# Reshaping a minibinder against a putative bacteriophage protein

The target is a putative bacteriophage protein from Acetobacteraceae.

Target sequence: MPMLDVSDLLDDPDFCQTIVVTRMQDGTDGRGEATVEKTTFEFHGVVVPITSQELLRLPDAERLSGGISLYSRFNLLAGDGALSADEIIANNKTYTVVSVDDWGAFGAGFSVARCALLALQNED

Starting binder: SKERRKRIYRKILRIIRAMAEIAKASEEDEEGVRYIEELLRNGGSPEEVVEEMRKILRRMARNQEEGEPKIELLAILVDILAEKLEKEEKEEDQ

Here is the predicted structure of the unmutated complex.
Amino acid sequence: MPMLDVSDLLDDPDFCQTIVVTRMQDGTDGRGEATVEKTTFEFHGVVVPITSQELLRLPDAERLSGGISLYSRFNLLAGDGALSADEIIANNKTYTVVSVDDWGAFGAGFSVARCALLALQNED
Amino acid sequence: SKERRKRIYRKILRIIRAMAEIAKASEEDEEGVRYIEELLRNGGSPEEVVEEMRKILRRMARNQEEGEPKIELLAILVDILAEKLEKEEKEEDQ
Repeated sequence: MPMLDVSDLLDDPDFCQTIVVTRMQDGTDGRGEATVEKTTFEFHGVVVPITSQELLRLPDAERLSGGISLYSRFNLLAGDGALSADEIIANNKTYTVVSVDDWGAFGAGFSVARCALLALQNED
Repeated sequence: SKERRKRIYRKILRIIRAMAEIAKASEEDEEGVRYIEELLRNGGSPEEVVEEMRKILRRMARNQEEGEPKIELLAILVDILAEKLEKEEKEEDQ
């Protein structure tokens, strides 16, 4: 039993911030043409810069330099061949989700998303 | 401010309780939590308590072969509290 469930602190304004996420899904319109459907969500999460020490332990260190770890109870998608990775906006920067460790199944009640910076692609 | 300090203090207490439950698995970690609790009992400042919490949580995290996700979360939250206390001190010095 999660008698020590601290995951609700992820919604505490002293720790969290509002995160905007864009999820892209391939589809077709009523004429059979390929489309990309965007859905936007907002949630609360705790944003932490990825440190040099953390990068030593992560498999995608080159992609994650300058990135963030996002602690939340929201189910973010890292994507695969069938699904696009979620794009998030935090602190006026855009990131793509590289990996998600979901600890909810192990009783922790939260997940950790490692997100790579996409600022160069957004800097018009 | 006095109200902000009370709010931070309450969060410190919540995190210490969580640390104490996790620490039951290790005599060394129980000793560390006892030290933090004694520091509070003896009137230790929030800054002193948070710094000791950071030390104990780093030790707890190092001792885990598979990172305990609750320990990692607690360490992150304590780091955030430490930054808030540091910012508050700088603002008051102006």

All structures and binding outcomes here are computed predictions, not measurements.

## Step 1

The binder takes glutamate in place of Arg14, arginine in place of Glu21, phenylalanine in place of Pro69 and methionine in place of Leu77. Originally, Arg14 pairs with target Asp8, Glu21 has no steady partner, Pro69 rests on target Trp103 and Phe110, and Leu77 on target Leu9 and Phe15.

Carrying these swaps, the modelled complex appears far less stable than the starting one, so they are dropped. No reliable pose emerges. Glu14 may repel target Asp8, but no swap can be singled out.

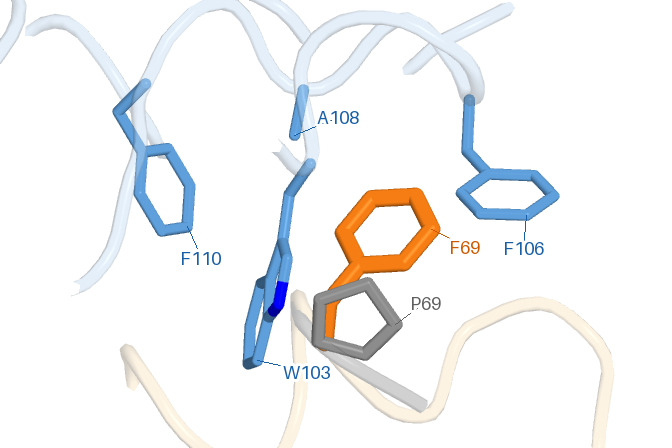
Phenylalanine (orange) in place of Pro69 (gray), with target Trp103 and Phe110 (blue). Each close-up shows one of several predicted models, with close polar atoms joined by dashes; only those that persist from model to model count as bonds in the text.

## Step 2

Next come glutamine in place of Lys11, tyrosine in place of Arg14, valine in place of Glu21 and lysine in place of Ile22. Lys11 forms salt bridges with target Asp12 and Asp14, and Arg14 with target Asp8; the others lack steady contacts.

With these swaps, the binder is predicted to bind less tightly, and the starting design stays. Gln11 hydrogen-bonds to the same aspartates, while Tyr14 lies against target Leu4 and Leu9. Giving up positive charge beside this acidic loop may be the cost.

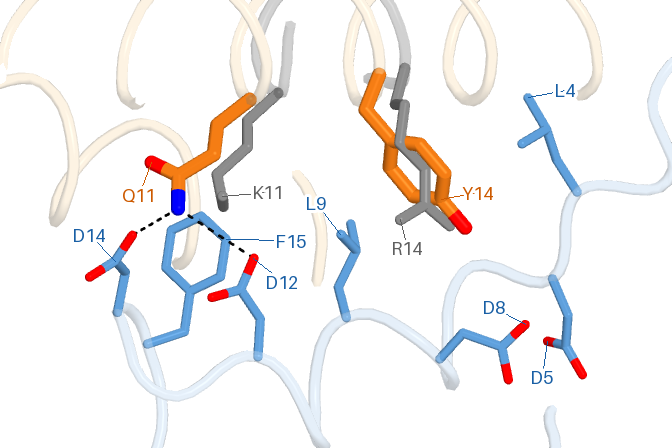
Glutamine in place of Lys11 and tyrosine in place of Arg14, with target Asp8, Asp12 and Asp14.

## Step 3

Methionine goes in place of Leu81, which leans on target Phe15.

The binder ends up with about the same predicted affinity, and leucine stays. Met81 also meets Phe15, suggesting that either hydrophobic side chain serves.

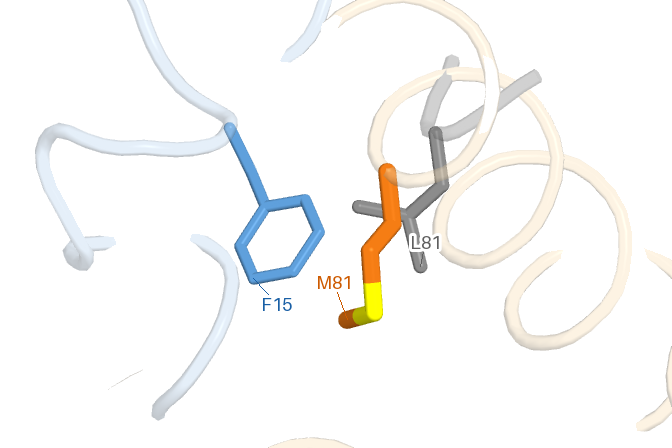
Methionine in place of Leu81, with target Phe15.

## Step 4

This step puts phenylalanine in place of Arg7, tyrosine in place of Lys11, asparagine in place of Arg17 and arginine in place of Leu74. Arg7 and Lys11 pair with the target's acidic loop, Arg17 grazes target Leu4, and Leu74 covers target Val6.

Predicted affinity worsens sharply, and the swaps are discarded. The binder shifts, with Tyr11 against target Leu4, Leu9 and Phe15, while Phe7 and Arg74 hardly reach the target. Lost salt bridges plausibly contribute.

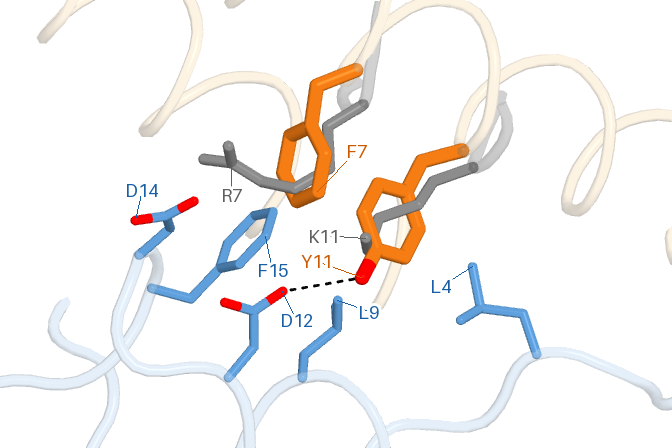
Tyrosine in place of Lys11 and phenylalanine in place of Arg7, with target Asp14 and Phe15 and the old binder overlaid on the new pose.

## Step 5

Histidine goes in place of Gly67, a loop residue with no steady target contact.

This variant is predicted to be the stronger binder and becomes the best design so far. His67 finds no steady partner either, so contacts do not explain the gain.

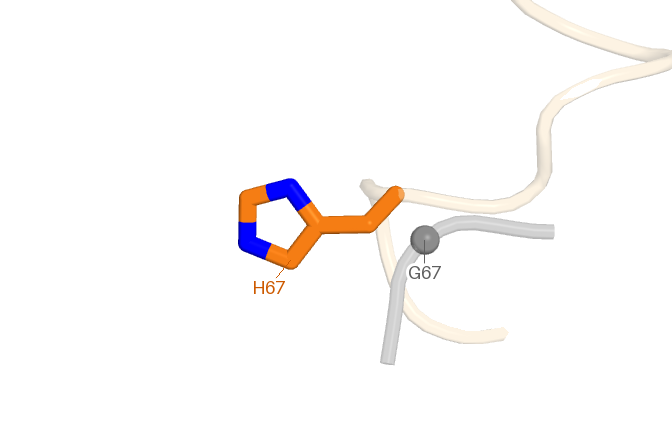
Histidine in place of Gly67, with no target residue near enough to draw.

## Step 6

The binder receives lysine in place of Arg14 and alanine in place of Lys84. Arg14 touches target Asp8 and Leu9, and Lys84 touches target Asp14.

Carrying both, the modelled complex appears less stable than the best design so far, and neither is kept. Lys14 pairs with target Asp12 and Asp14, Ala84 makes no steady contact, and binder Arg7 loses its salt bridge. Those losses may outweigh the new pairing.

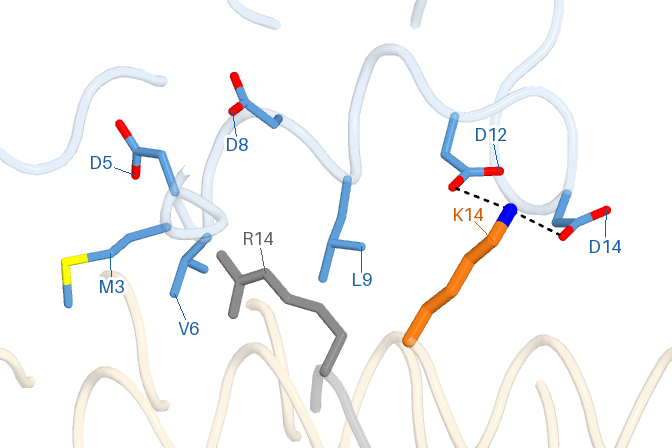
Lysine in place of Arg14, with target Asp8, Asp12 and Asp14.

## Step 7

Helix 4 takes methionine in place of Leu73, valine in place of Leu77, lysine in place of Ile80 and tyrosine in place of Leu81. Leu73 nestles among target Val6, Leu10, Tyr71 and Phe110; the others all touch target Phe15.

With these swaps, the binder is expected to bind far less tightly, and they are dropped. Its placement becomes uncertain, probably because so much of the hydrophobic face changes at once.

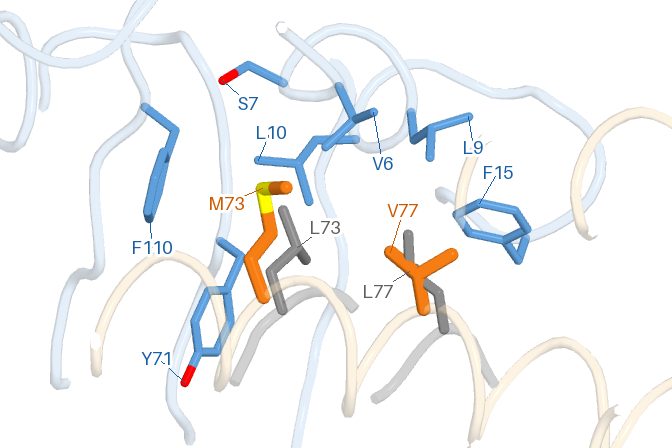
Methionine in place of Leu73 and valine in place of Leu77, with target Leu10, Phe15 and Tyr71.

## Step 8

Aspartate goes in place of Glu72, which only brushes target Tyr71.

The binder ends up binding about as well in the prediction, and glutamate stays. Asp72 keeps the charge and the glancing contact, which may be why little changes.

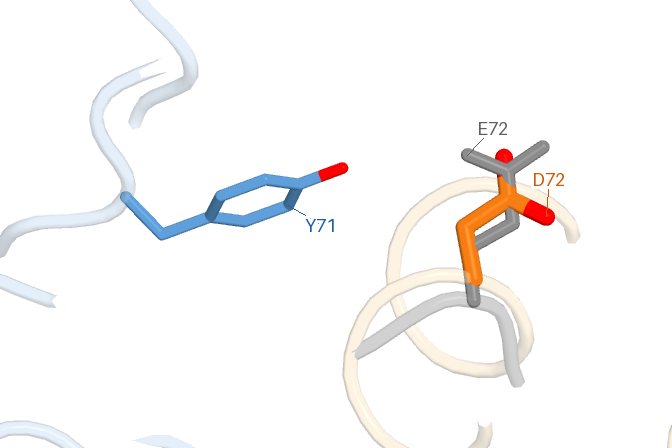
Aspartate in place of Glu72, with target Tyr71.

## Step 9

Helix 1 takes lysine in place of Arg14 and isoleucine in place of Glu21. Arg14 meets target Asp8 and Leu9, while Glu21 now rests on target Leu4.

Predicted affinity improves, making this the best design so far. Lys14 bridges target Asp8 and Asp12, and Ile21 gives Leu4 a hydrophobic neighbor. Since Lys14 also featured in the setback of step 6, isoleucine may matter, but neither swap is tested alone.

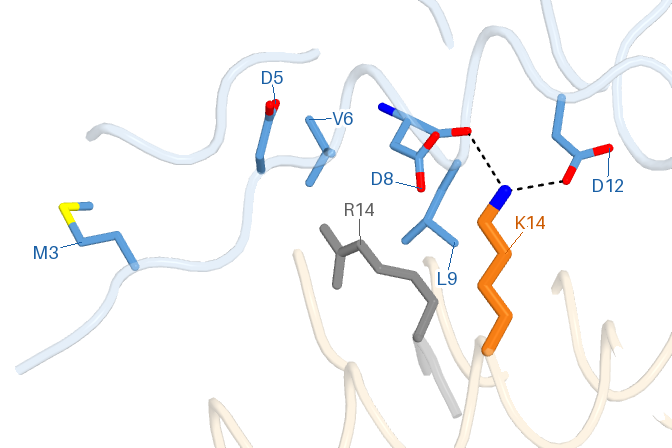
Lysine in place of Arg14, with target Asp8, Leu9 and Asp12.

## Step 10

Glutamine goes in place of Lys70, which hydrogen-bonds to the backbone of target Leu4 and touches target Val6 and Ala108.

The variant is predicted to be neither stronger nor weaker, and is set aside. Gln70 still lies against Leu4 and Ala108, so the charge and hydrogen bond seem dispensable.

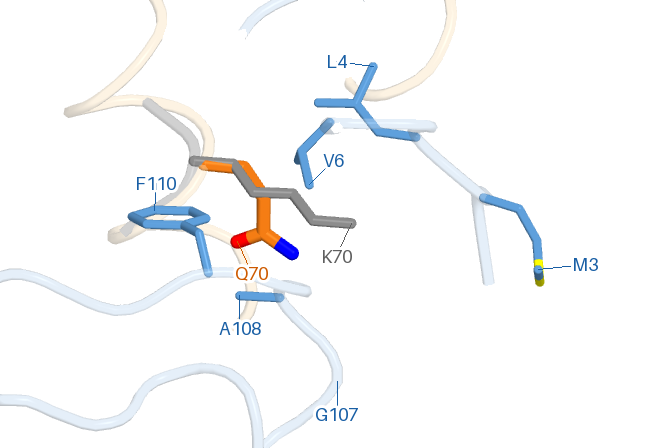
Glutamine in place of Lys70, with target Leu4, Val6 and Ala108.

## Step 11

Leucine goes in place of Arg7, a salt-bridge partner of target Asp14.

Carrying leucine, the modelled complex appears less stable, so arginine stays. Leu7 has no lasting contact. This lone swap suggests that a long, positive side chain reaching the acidic loop is valuable.

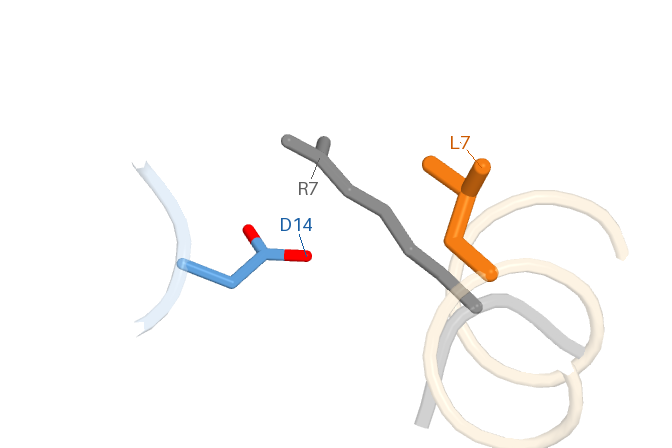
Leucine in place of Arg7, with target Asp14.

## Step 12

The swaps are lysine in place of Arg7, glycine in place of Ala25, methionine in place of Glu72 and glutamine in place of Leu73. Arg7 pairs with target Asp14, Ala25 has no steady partner, Glu72 now hydrogen-bonds to target Tyr71, and Leu73 occupies the target's hydrophobic patch.

With these swaps, the binder is predicted to bind far less tightly, and none is retained. No dependable pose remains. Polar glutamine may suit the patch poorly, and glycine may loosen helix 1.

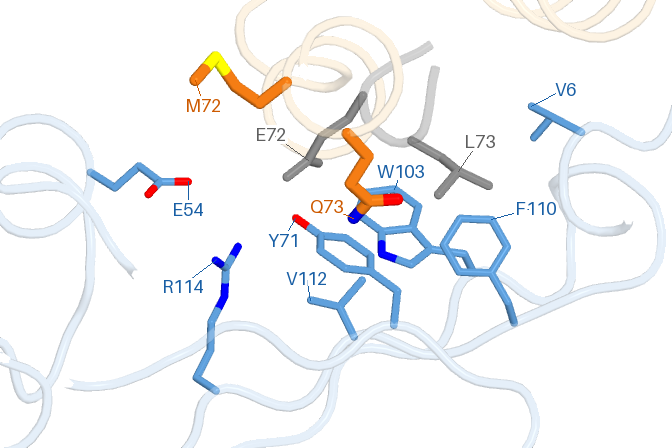
Glutamine in place of Leu73 and methionine in place of Glu72, with target Tyr71 and Phe110.

## Step 13

Aspartate in place of Glu72 comes with glutamine in place of Ile80. Glu72 bonds to target Tyr71 near the like-charged target Glu54, and Ile80 touches target Phe15.

The binder ends up with similar predicted affinity, and the pair is not adopted. The pose shifts: Asp72 loses contact and Gln80 skims target Val46 and Val47. Binder Arg10 takes over from Arg7 at target Asp14, perhaps compensating.

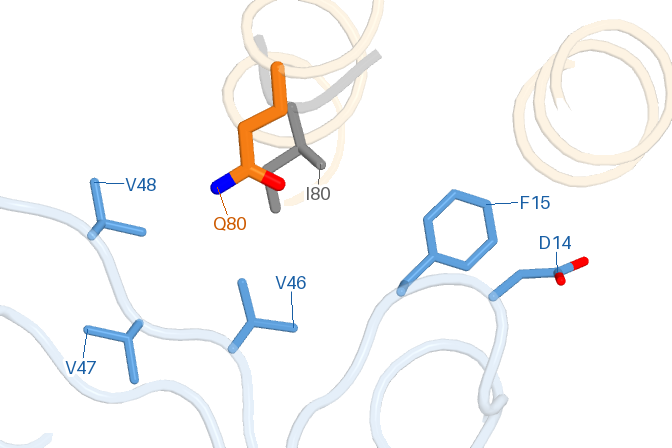
Glutamine in place of Ile80, with target Phe15, Val46 and Val47.

## Step 14

Methionine in place of Lys11 accompanies glutamine in place of Ile80. Both old residues touch target Phe15, and Lys11 also bridges target Asp12 and Asp14.

Predicted affinity is maintained, and the best design so far stands. Met11 lies against Asp14 and Phe15, while Gln80 makes only faint contact. Binder Arg10 picks up a salt bridge to Asp14, possibly offsetting the lost charge.

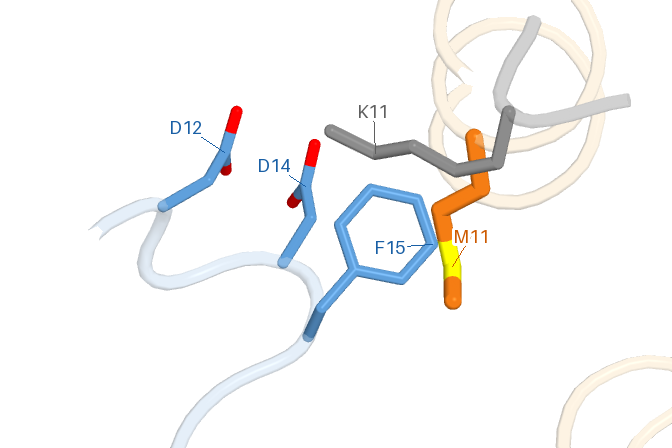
Methionine in place of Lys11, with target Asp12, Asp14 and Phe15.

## Step 15

The binder takes valine in place of Ile22, arginine in place of Lys70, valine in place of Ile76 and glutamine in place of Ile80. Ile22 and Lys70 touch target Leu4, Ile76 meets target Val48 and Tyr71, and Ile80 meets target Phe15.

This variant is predicted to be the weaker binder and is dropped. Val76 keeps its partners, but Arg70 touches only target Val6, and Val22 and Gln80 merely graze the target. Binder Arg7 loses its salt bridge, which may contribute, as in step 11.

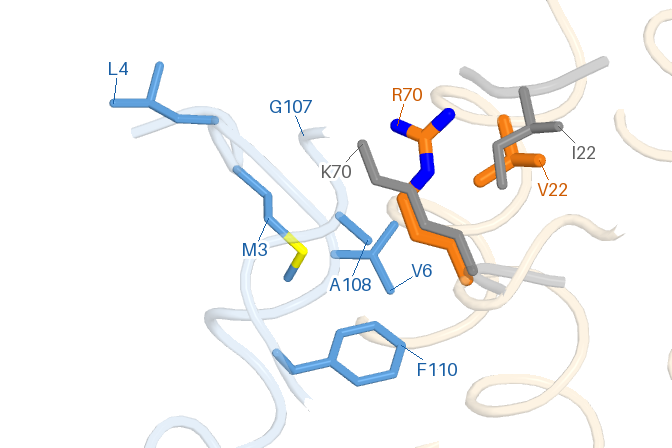
Arginine in place of Lys70 and valine in place of Ile22, with target Leu4 and Val6.

## Step 16

This step puts methionine in place of Lys11, alanine in place of Pro46, glutamine in place of Lys70 and valine in place of Ile76. Lys11 engages the acidic loop, Pro46 in helix 3 has no steady partner, Lys70 meets target Leu4, Val6 and Ala108, and Ile76 meets target Val48 and Tyr71.

Carrying these swaps, the modelled complex appears more stable, and all are kept. Met11 rests on target Asp14 and Phe15, Gln70 on Val6 and Ala108, and Val76 on its former partners, while binder Arg10 again reaches Asp14. Ala46 makes no steady contact but might favor its helix. The gain cannot be assigned to one swap.

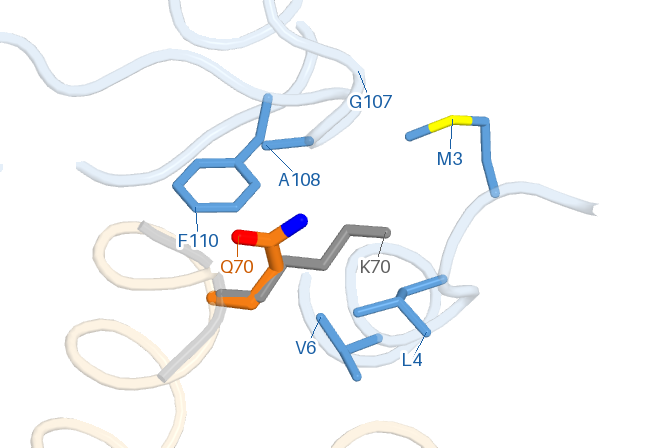
Glutamine in place of Lys70, with target Leu4, Val6 and Ala108.

## The resulting design

The overall best combines steps 5, 9 and 16, and is predicted to bind far better than the start, with a confidently modelled interface.

Final binder: SKERRKRIYRMILKIIRAMAIIAKASEEDEEGVRYIEELLRNGGSAEEVVEEMRKILRRMARNQEEHEPQIELLAVLVDILAEKLEKEEKEEDQ

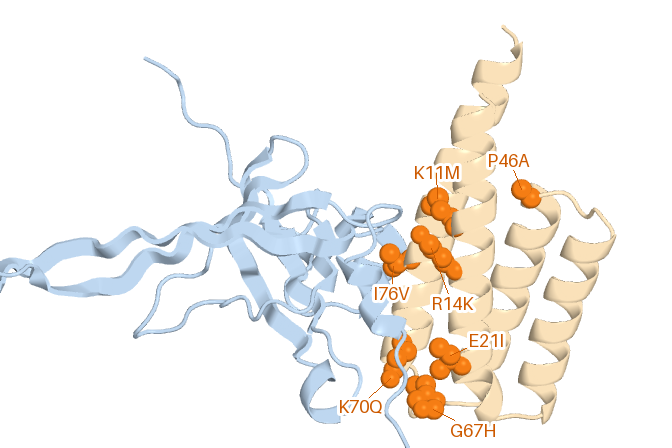
The final complex, with the target pale blue, the binder pale orange and side chains changed from the start as orange spheres.

## What this target wants

On helix 1, the predictions favor positive side chains facing target Asp12 and Asp14, supplied here by Arg7, Arg10 and Lys14. With those present, position 11 can be methionine against target Phe15. Farther along, hydrophobic Ile21 and Ile22 cover target Leu4 and Val6.

On helix 4, they favor a nonpolar face: Pro69 on target Trp103, Leu73 among target Leu10, Tyr71 and Phe110, Val76 on target Val48, and Leu77 on target Leu9 and Phe15. The edges seem more forgiving, accepting glutamine at binder positions 70 or 80, aspartate at 72 and methionine at 81.

The predictions argue against removing salt bridges to the acidic loop without replacement. They also discourage disturbing binder Pro69, Leu73 or Leu77, although that warning rests only on combined swaps.